Mutations in an antibody Fv designed against a DUF3775 domain-containing protein

The target was a DUF3775 domain-containing protein from Hyphomicrobiales.

Target sequence: MLQDHDDDPVREELGSLISELSVDEQIDLVALTWLGRDDGRAADWDDVREQATYAHNRHTADYLCGNPLLDDHLEAGLDAIGLSCSG

Starting Fv, numbered sequentially along each chain: VH: QVQLKESGPGILQPSQTLSLTCSFSGFSFSDDRLVISWIRQPSGKGLEWLAHIGLGDGSDYNPSLKSRLKISKDTSNNQVFLKITSVDTADTATYYCVQQFTSYWGQGTSVTVSS VL: DIVLTQSPGSLAVSLGQRATISCRASESLTLSGYELLHWYQQKPGQPPKLLIYRASKRGSGIPDRFSGSGSRTDFTLTINPVEADDVATYYCQQIRGDELTFGAGTKLEIK

Modelled complex:
């Protein structure tokens, strides 16, 4: 989990890292975040990913960086589709 | 049931600011999945995209009109707004709002800029 | 800015025949396995109505005589057979880019 404080340099670094990902990877991150946040299941993945594809824009990195629970949502999303690391 | 409805002033004078409201309901997904566009159509002419607002309140504008456009949203009241400053007769059109993911369109609101 | 070029600008087709409308994009409309192009029908005095989404999927309640095909930059709307109710203007729209542009439209008439 990233240390979350008011330090702009840390948030800027995360934004740069996300922006360097492929469009497909950014879409996957948004879809995983939504799946984890909204208690989605593996069966929901295709629908959530399609929605994330439609929602994708040049502001995706800023959207992700503005979520203070990003790490928690991504972990839950990965777990929902069977890719969780700890258990 | 998904619904979108536009509202606006009907008639304006040149140099005024056009304010439009899109009221929506019936979506089964969270507010941040919502992507709303404004599109206009002068009588007998084609469709012209103006602006959209979506992920992260991210907005994009038609480059030829960008300096005059401002889109914003109030998700607690299920509304998206568009302002067009310094209107003239070329801004006379029917204005539509549409949800991009579902492709649901409002019925449109007619705006006339008369001298 | 992604430019959509529709052709023809208008066409006249006999009842029962096939109508074919082309939409070409200045760059690929493929994103994450989806072709992000929609087709709309607009009858006089009405708002546009979704016919085809993601290049090839029929919208709700759209009859089988409307079909879409194509990928990346080249897309086609086919109406077969053409019926009198199909007199309208047809638009393609791309939603791949930041600016969501429309084609100029194709007017369909019955001859």
């Amino acid at each position: 989990m990233l240390q979350d404080h008011d330090d702009d340099p840390v948030r800027e670094e995360l934004g740069s890292l996300i922006s360097e990902l492929s469009v497909d990877e950014q879409i996957d991150l948004v879809a995983l975040t939504w799946l984890g946040r909204d208690d989605g299941r593996a069966a929901d993945w295709d629908d959530v990913r399609e929605q994330a594809t439609y929602a994708h824009n040049r502001h995706t990195a800023d959207y992700l960086c503005g979520n203070p629970l990003l790490d928690d949502h991504l972990e839950a999303g990965l777990d929902a589709i069977g890719l969780s690391c700890s258990g | 049931q998904v619904q979108l409805k536009e509202s606006g002033p009907g008639i304006l004078q040149p140099s005024q600011t056009l304010s439009l409201t899109c009221s929506f309901s019936g979506f089964s997904f969270s507010d941040d999945r919502l992507v709303i566009s404004w599109i206009r159509q002068p009588s007998g002419k084609g469709l012209e995209w103006l602006a959209h607002i979506g992920l992260g309140d991210g907005s994009d504008y038609n480059p030829s009109l960008k300096s005059r456009l401002k889109i914003s949203k109030d998700t607690s009241n299920n509304q998206v707004f568009l302002k067009i400053t310094s209107v003239d007769t070329a801004d006379t059109a029917t204005y539509y709002c549409v949800q991009q993911f579902t492709s649901y369109w409002g019925q449109g609101t007619s705006v006339t800029v008369s001298s | 800015d992604i430019v959509l070029t529709q052709s023809p600008g208008s066409l006249a087709v006999s009842l029962g025949q096939r109508a074919t409308i082309s939409c070409r994009a200045s760059e690929s409309l493929t994103l994450s396995g989806y072709e992000l192009l929609h087709w709309y029908q607009q009858k006089p005095g009405q708002p546009p109505k979704l016919l085809i989404y993601r290049a090839s999927k029929r919208g709700s309640g759209i009859p089988d005589r409307f079909s879409g095909s194509g990928s990346r930059t080249d897309f086609t709307l086919t109406i077969n057979p053409v019926e009198a109710d199909d007199v309208a203007t047809y638009y393609c729209q791309q939603i791949r880019g930041d600016e969501l542009t429309f084609g100029a439209g194709t007017k369909l008439e019955i001859k």

All structures and outcomes were computed rather than measured, with each effect inferred by comparing predicted interfaces.

1. The starting Fv served as the first working design. VH V35I lengthened a CDR-H1 valine that rested against target A55. The mutant was predicted to match the working design in binding and was not retained. Isoleucine kept the same contact, so its extra carbon apparently added little.

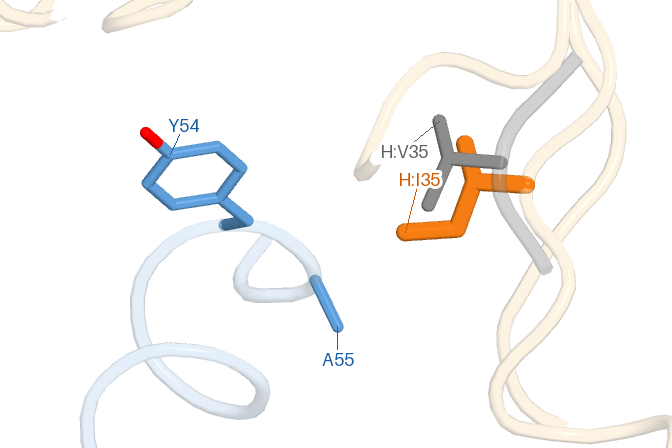
VH V35I beside target Y54 and A55, with the old side chain in gray, the new one in orange and target residues in blue. In every panel, a dashed line is a polar contact in that particular model; a bond that most other predictions lack is treated as absent in the text.

2. VH V35I was next paired with VH Q100M in CDR-H3. The valine lay against target A55, while the glutamine only grazed target Y54. The pair seemed to leave predicted affinity where it was and was set aside. I35 still met target A55, methionine found no lasting partner, and VH S30 lost its hydrogen bond to target R37. Position 100 appeared peripheral.

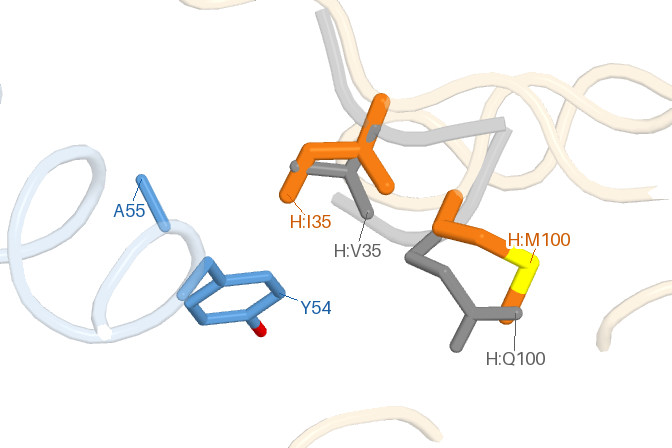
VH V35I and Q100M with target Y54 and A55.

3. VH L55N and G56V altered CDR-H2, where the leucine sat among target W34, A55, T60 and Y63 and the glycine brushed target Y63. Benchmarked against the working design, the mutant ranked lower for predicted binding and was discarded. It could not be placed reliably on the target, so its contacts were unknown. A polar amide may have suited this largely hydrophobic patch poorly, or valine may have strained the loop.

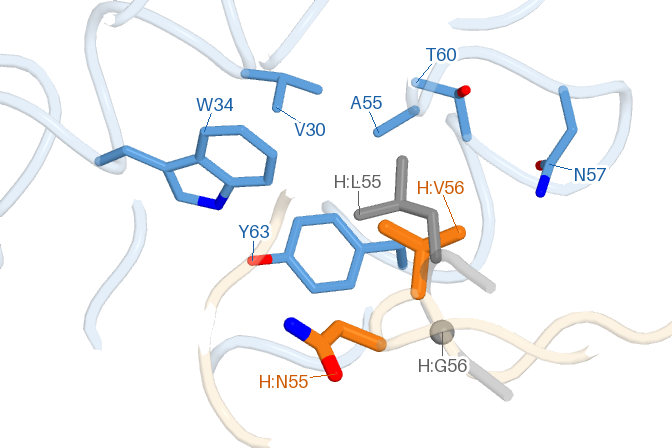
VH L55N and G56V, laid onto the earlier design's pose, with target W34, A55, T60 and Y63.

4. VH G56A and D57I replaced the same glycine, near target Y63, and an aspartate without a stable partner. Together they tended to improve modelled binding, and the mutant became the working design. Alanine nestled against target W34 and Y63, while isoleucine reached target A55 and formed a backbone hydrogen bond to target N57. The added nonpolar contact probably outweighed the loss of hydrogen bonds from VH S30 and R33 and of packing between VH L55 and target W34. Neither mutation could be credited alone.

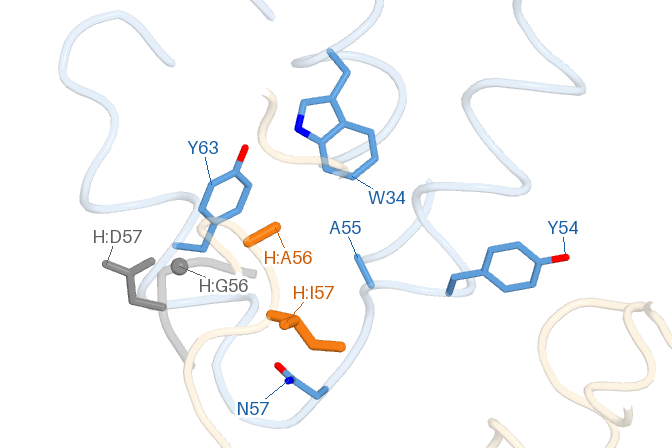
VH G56A and D57I with target W34, A55, N57 and Y63.

5. VH G54P and S59A also lay in CDR-H2. The glycine had no consistent contact, and the serine skimmed target R58 and H59. Their joint effect on predicted binding was favorable, and both were carried forward. Proline settled against target A55, and the alanine backbone hydrogen-bonded to target H59. VH R33 regained its hydrogen bond to target Q51, although VH D32 left target Y63 and VH I57 traded its bond to target N57 for packing against target H59. The pair may have held the loop in a better-fitting shape, since proline restricts backbone motion.

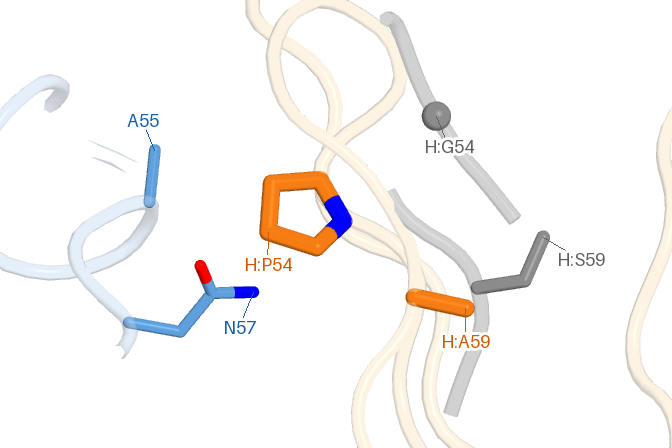
VH G54P and S59A with target A55 and N57.

6. VH A56V enlarged the alanine touching target Y63, and VH D60Y replaced an aspartate that lay against the target's N57–R58 loop and formed a salt bridge with R58. When the mutant was compared with the working design, its predicted binding was judged far worse, and it was rejected. Valine still touched target Y63 and tyrosine hydrogen-bonded to target N57, but the salt bridge vanished and VH V35, P54 and I57 all left target A55. Lost charge pairing, crowding by the larger residues, or both could have been responsible.

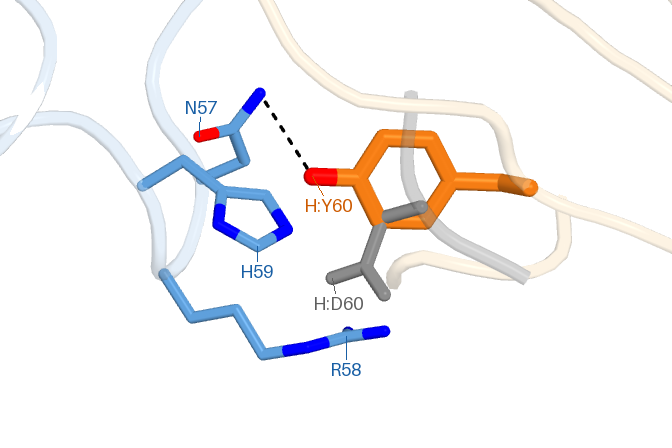
VH D60Y with target N57, R58 and H59.

7. VH F29L and R33I changed CDR-H1. The phenylalanine scarcely reached target Q51, whereas the arginine lay along target W34 and V48, hydrogen-bonded to Q51 and formed a salt bridge with D38, despite the nearby positive charge of R37. The mutant was predicted to underperform the working design by a wide margin and was dropped. Leucine made no lasting contact, and isoleucine touched target W34 and Q51 without any polar bonding. The missing arginine was the likelier cause, although this pair did not isolate it.

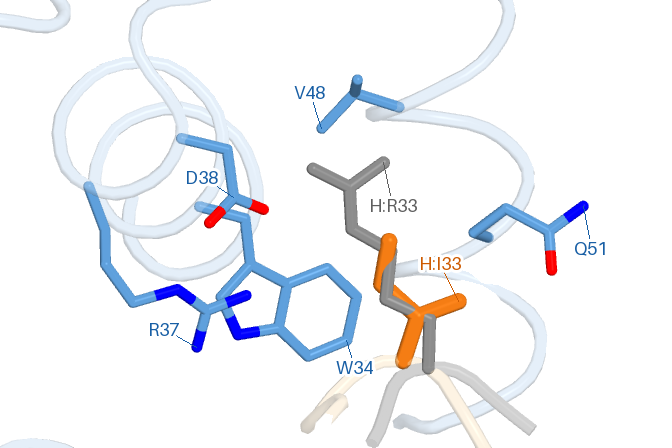
VH R33I with target W34, R37, D38, V48 and Q51.

8. VH F29W enlarged the ring at the fringe of target Q51, while VH V35N put an amide in place of the valine on target A55. The combination appeared to leave predicted affinity lower and was not kept. Tryptophan remained marginal, asparagine only grazed target Y54 and A55, and VL H38 lost contact with target Y54. A polar group was plausibly a poor partner for the alanine's methyl, though the tryptophan may have shared the blame.

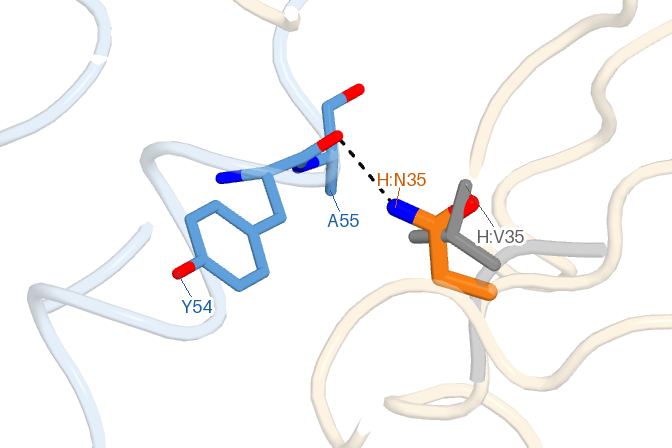
VH V35N with target Y54 and A55.

9. VL R54E reversed the charge of a CDR-L2 arginine that lay against target E50 and formed a salt bridge with it. The mutant ranked above the working design for predicted binding and replaced it. Although glutamate now sat near the like charge of target E50, it packed against and hydrogen-bonded to target Y54. VL L31 and L36 also gained contact with target T53 and Y54, respectively. Closer engagement of this helix may have been worth more than the salt bridge.

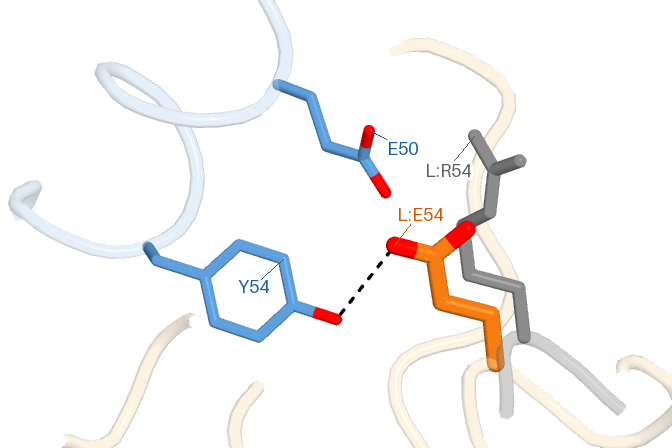
VL R54E with target E50 and Y54.

10. VH F101T removed a CDR-H3 ring that covered target E50, Q51 and Y54, while VL E54R reverted the glutamate bonded to target Y54. The pair tended to leave modelled binding alone and was not adopted. Threonine still touched target Q51 and Y54, and arginine recovered the salt bridge to target E50. Because the reversion undid an earlier gain, threonine may have offset it, but the contacts did not show how.

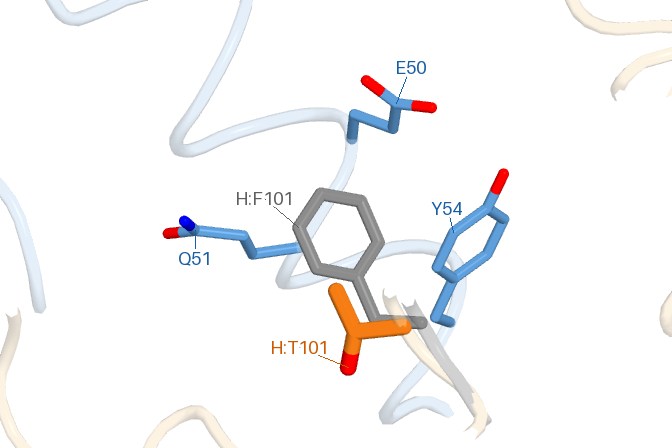
VH F101T with target E50, Q51 and Y54.

11. VH V35L exchanged the valine on target A55 for a longer residue that branches farther from the backbone. The effect on predicted binding was detrimental, so valine stayed. Leucine met target Y54 instead of A55, and VH H52 lost its hydrogen bond to target N57. Since isoleucine had been tolerated, the site seemed to favor a β-branched shape as well as nonpolar character.

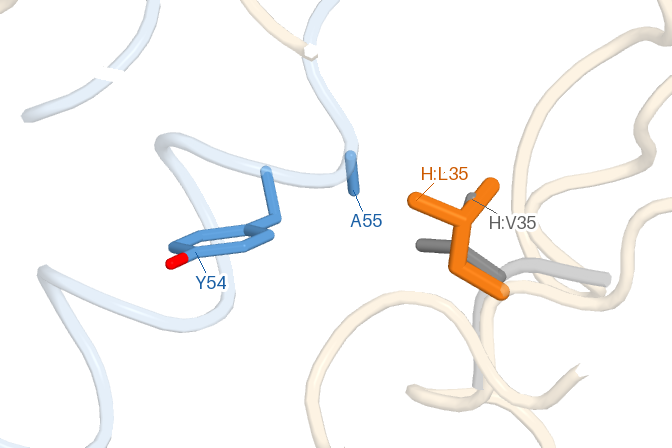
VH V35L with target Y54 and A55.

12. VH F101Y added a hydroxyl to the ring lying over target E50, Q51 and Y54. Its predicted binding was judged equivalent to that of the working design, which kept phenylalanine. Tyrosine covered the same residues and made no new hydrogen bond, suggesting that the hydroxyl had room but no useful partner.

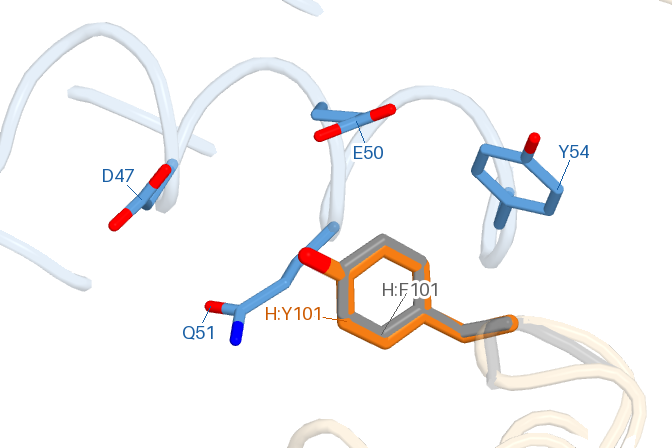
VH F101Y with target D47, E50, Q51 and Y54.

13. VL Y34N replaced a CDR-L1 tyrosine that leaned on target E50 and T53. The mutant was expected to bind about as well as the working design and was not taken further. Asparagine had no persistent contact, while neighboring residues adjusted, with VL L31 leaving target T53 and gaining target D24. The ring seemed dispensable, perhaps because the loop could compensate.

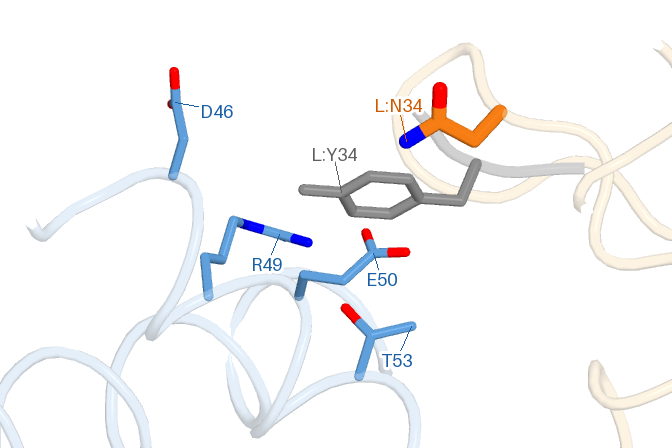
VL Y34N with target D46, R49, E50 and T53.

14. VH R33L changed only the arginine that ran along target W34, V48 and Q51 and made polar bonds to D38 and Q51. It appeared to leave predicted affinity far lower, and arginine was retained. Leucine kept only nonpolar contact with target Q51. This single mutation showed the position's importance in the model and suggested that a shorter hydrophobic residue could not replace arginine's reach and charge.

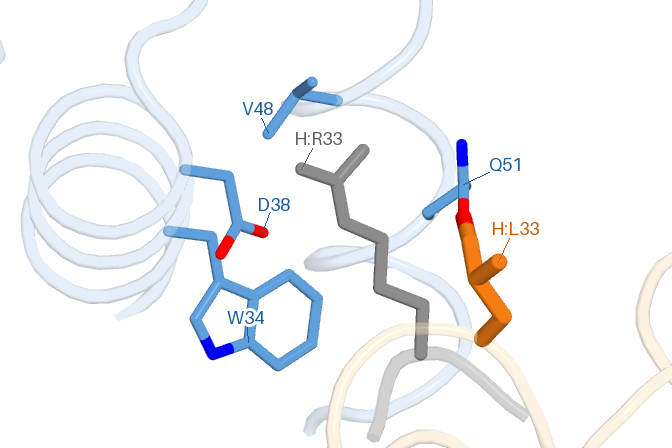
VH R33L with target W34, D38, V48 and Q51.

15. VH V35I, at the contact with target A55, was combined with VL E54R, which removed the glutamate bonded to target Y54. The mutant ranked below the working design for predicted binding and was discarded. Isoleucine touched target Y54 and A55, and arginine paired with target E50, but VH R33 lost packing against target V48 and Q51. As V35I had been neutral in an earlier background, the reversion was the more probable cause.

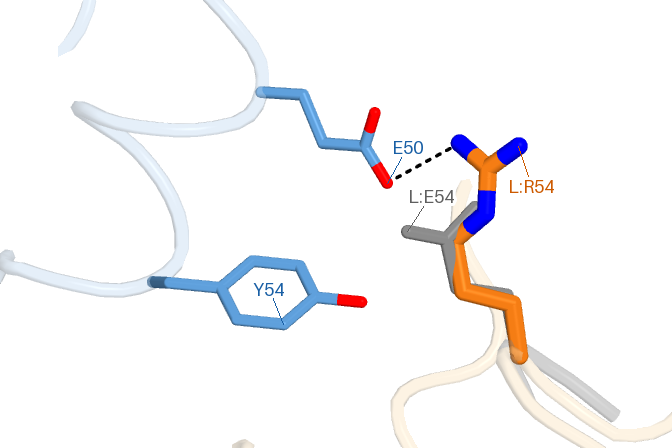
VL E54R with target E50 and Y54.

16. VH R33Q put a neutral polar residue in place of the arginine engaging target W34, D38, V48 and Q51. It tended to worsen modelled binding, though less severely than leucine, and was not kept. Glutamine preserved the contact with target W34 and the hydrogen bond to Q51 but no longer engaged D38 or V48. The preserved interactions probably softened the loss of the salt bridge.

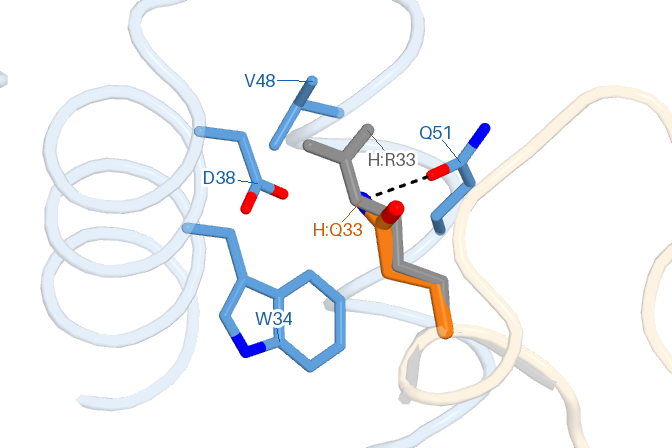
VH R33Q with target W34, D38, V48 and Q51.

17. VH V35L was paired with VL S32N. The valine touched target A55, while the CDR-L1 serine hydrogen-bonded to target D24 through its side chain and to D24 and R49 through its backbone. The effect on predicted binding was detrimental, and neither mutation was retained. Asparagine kept the backbone bonds, packed against target D24, I27 and T53, and hydrogen-bonded to D28, R49 and T53. Leucine again shifted to target Y54, which probably accounted for the decline; the asparagine's added contacts did not rescue it.

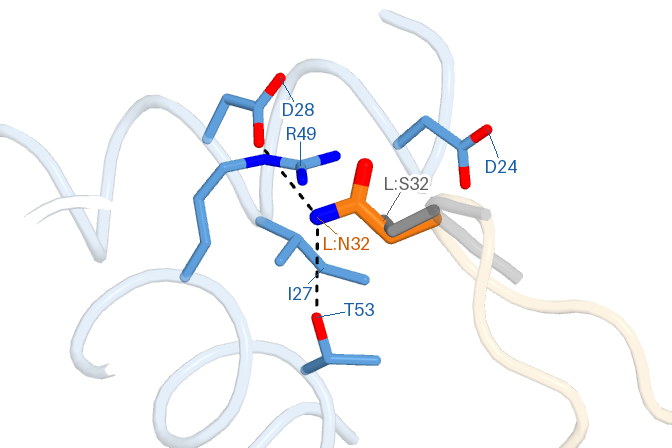
VL S32N with target D24, I27, D28, R49 and T53.

18. VL S32E placed a negative charge where the same serine bonded to target D24 and R49. Against the working design, its predicted binding was judged equivalent, and serine remained. Glutamate preserved the backbone bonds, reached target I27 and formed a salt bridge with R49, but it also approached the acidic D24 and D28. Attraction and repulsion may have cancelled.

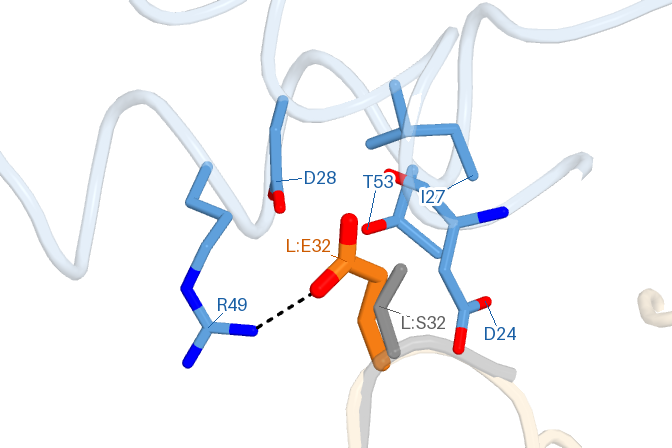
VL S32E with target D24, I27, D28, R49 and T53.

The best design overall was mutant 9, which carried VH G54P, G56A, D57I and S59A together with VL R54E. It was predicted to bind far better than the starting Fv, and its interface was modelled with confidence.

Final Fv: VH: QVQLKESGPGILQPSQTLSLTCSFSGFSFSDDRLVISWIRQPSGKGLEWLAHIPLAIGADYNPSLKSRLKISKDTSNNQVFLKITSVDTADTATYYCVQQFTSYWGQGTSVTVSS VL: DIVLTQSPGSLAVSLGQRATISCRASESLTLSGYELLHWYQQKPGQPPKLLIYEASKRGSGIPDRFSGSGSRTDFTLTINPVEADDVATYYCQQIRGDELTFGAGTKLEIK

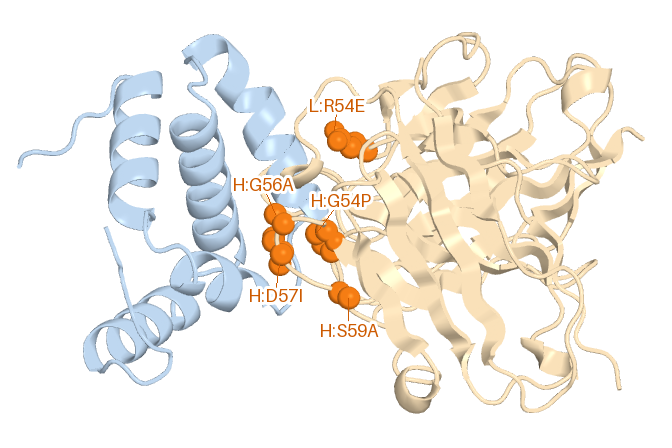
The final complex, with the target in pale blue, the Fv in pale orange and side chains that differ from the start as orange spheres.

The predictions favored an interface carried largely by CDR-H1 and CDR-H2. The clearest requirement was arginine at VH 33, long enough to lie along target W34 and V48 while bonding to D38 and Q51. Target A55 and Y63 favored closely fitted nonpolar partners: valine or isoleucine at VH 35, and the combination of VH P54, A56, I57 and A59, the last bonding to target H59 through its backbone. The final model also paired VH D32 with target R37, and VH D60 and VL D98 with target R58, although none of these salt bridges was tested in isolation. At VL 54, glutamate engaging target Y54 was preferred to arginine pairing with target E50. VH 101, VL 32 and VL 34 appeared more tolerant.

The predictions argued against shorter, uncharged residues at VH 33 and against leucine at VH 35. Asparagine at VH 35 or 55, valine at VH 56 and tyrosine at VH 60 also warranted caution, though each was tested only alongside another mutation. Overall, the modelled target favored a snug nonpolar fit around A55 and well-placed polar bonds over added bulk or simple charge matching.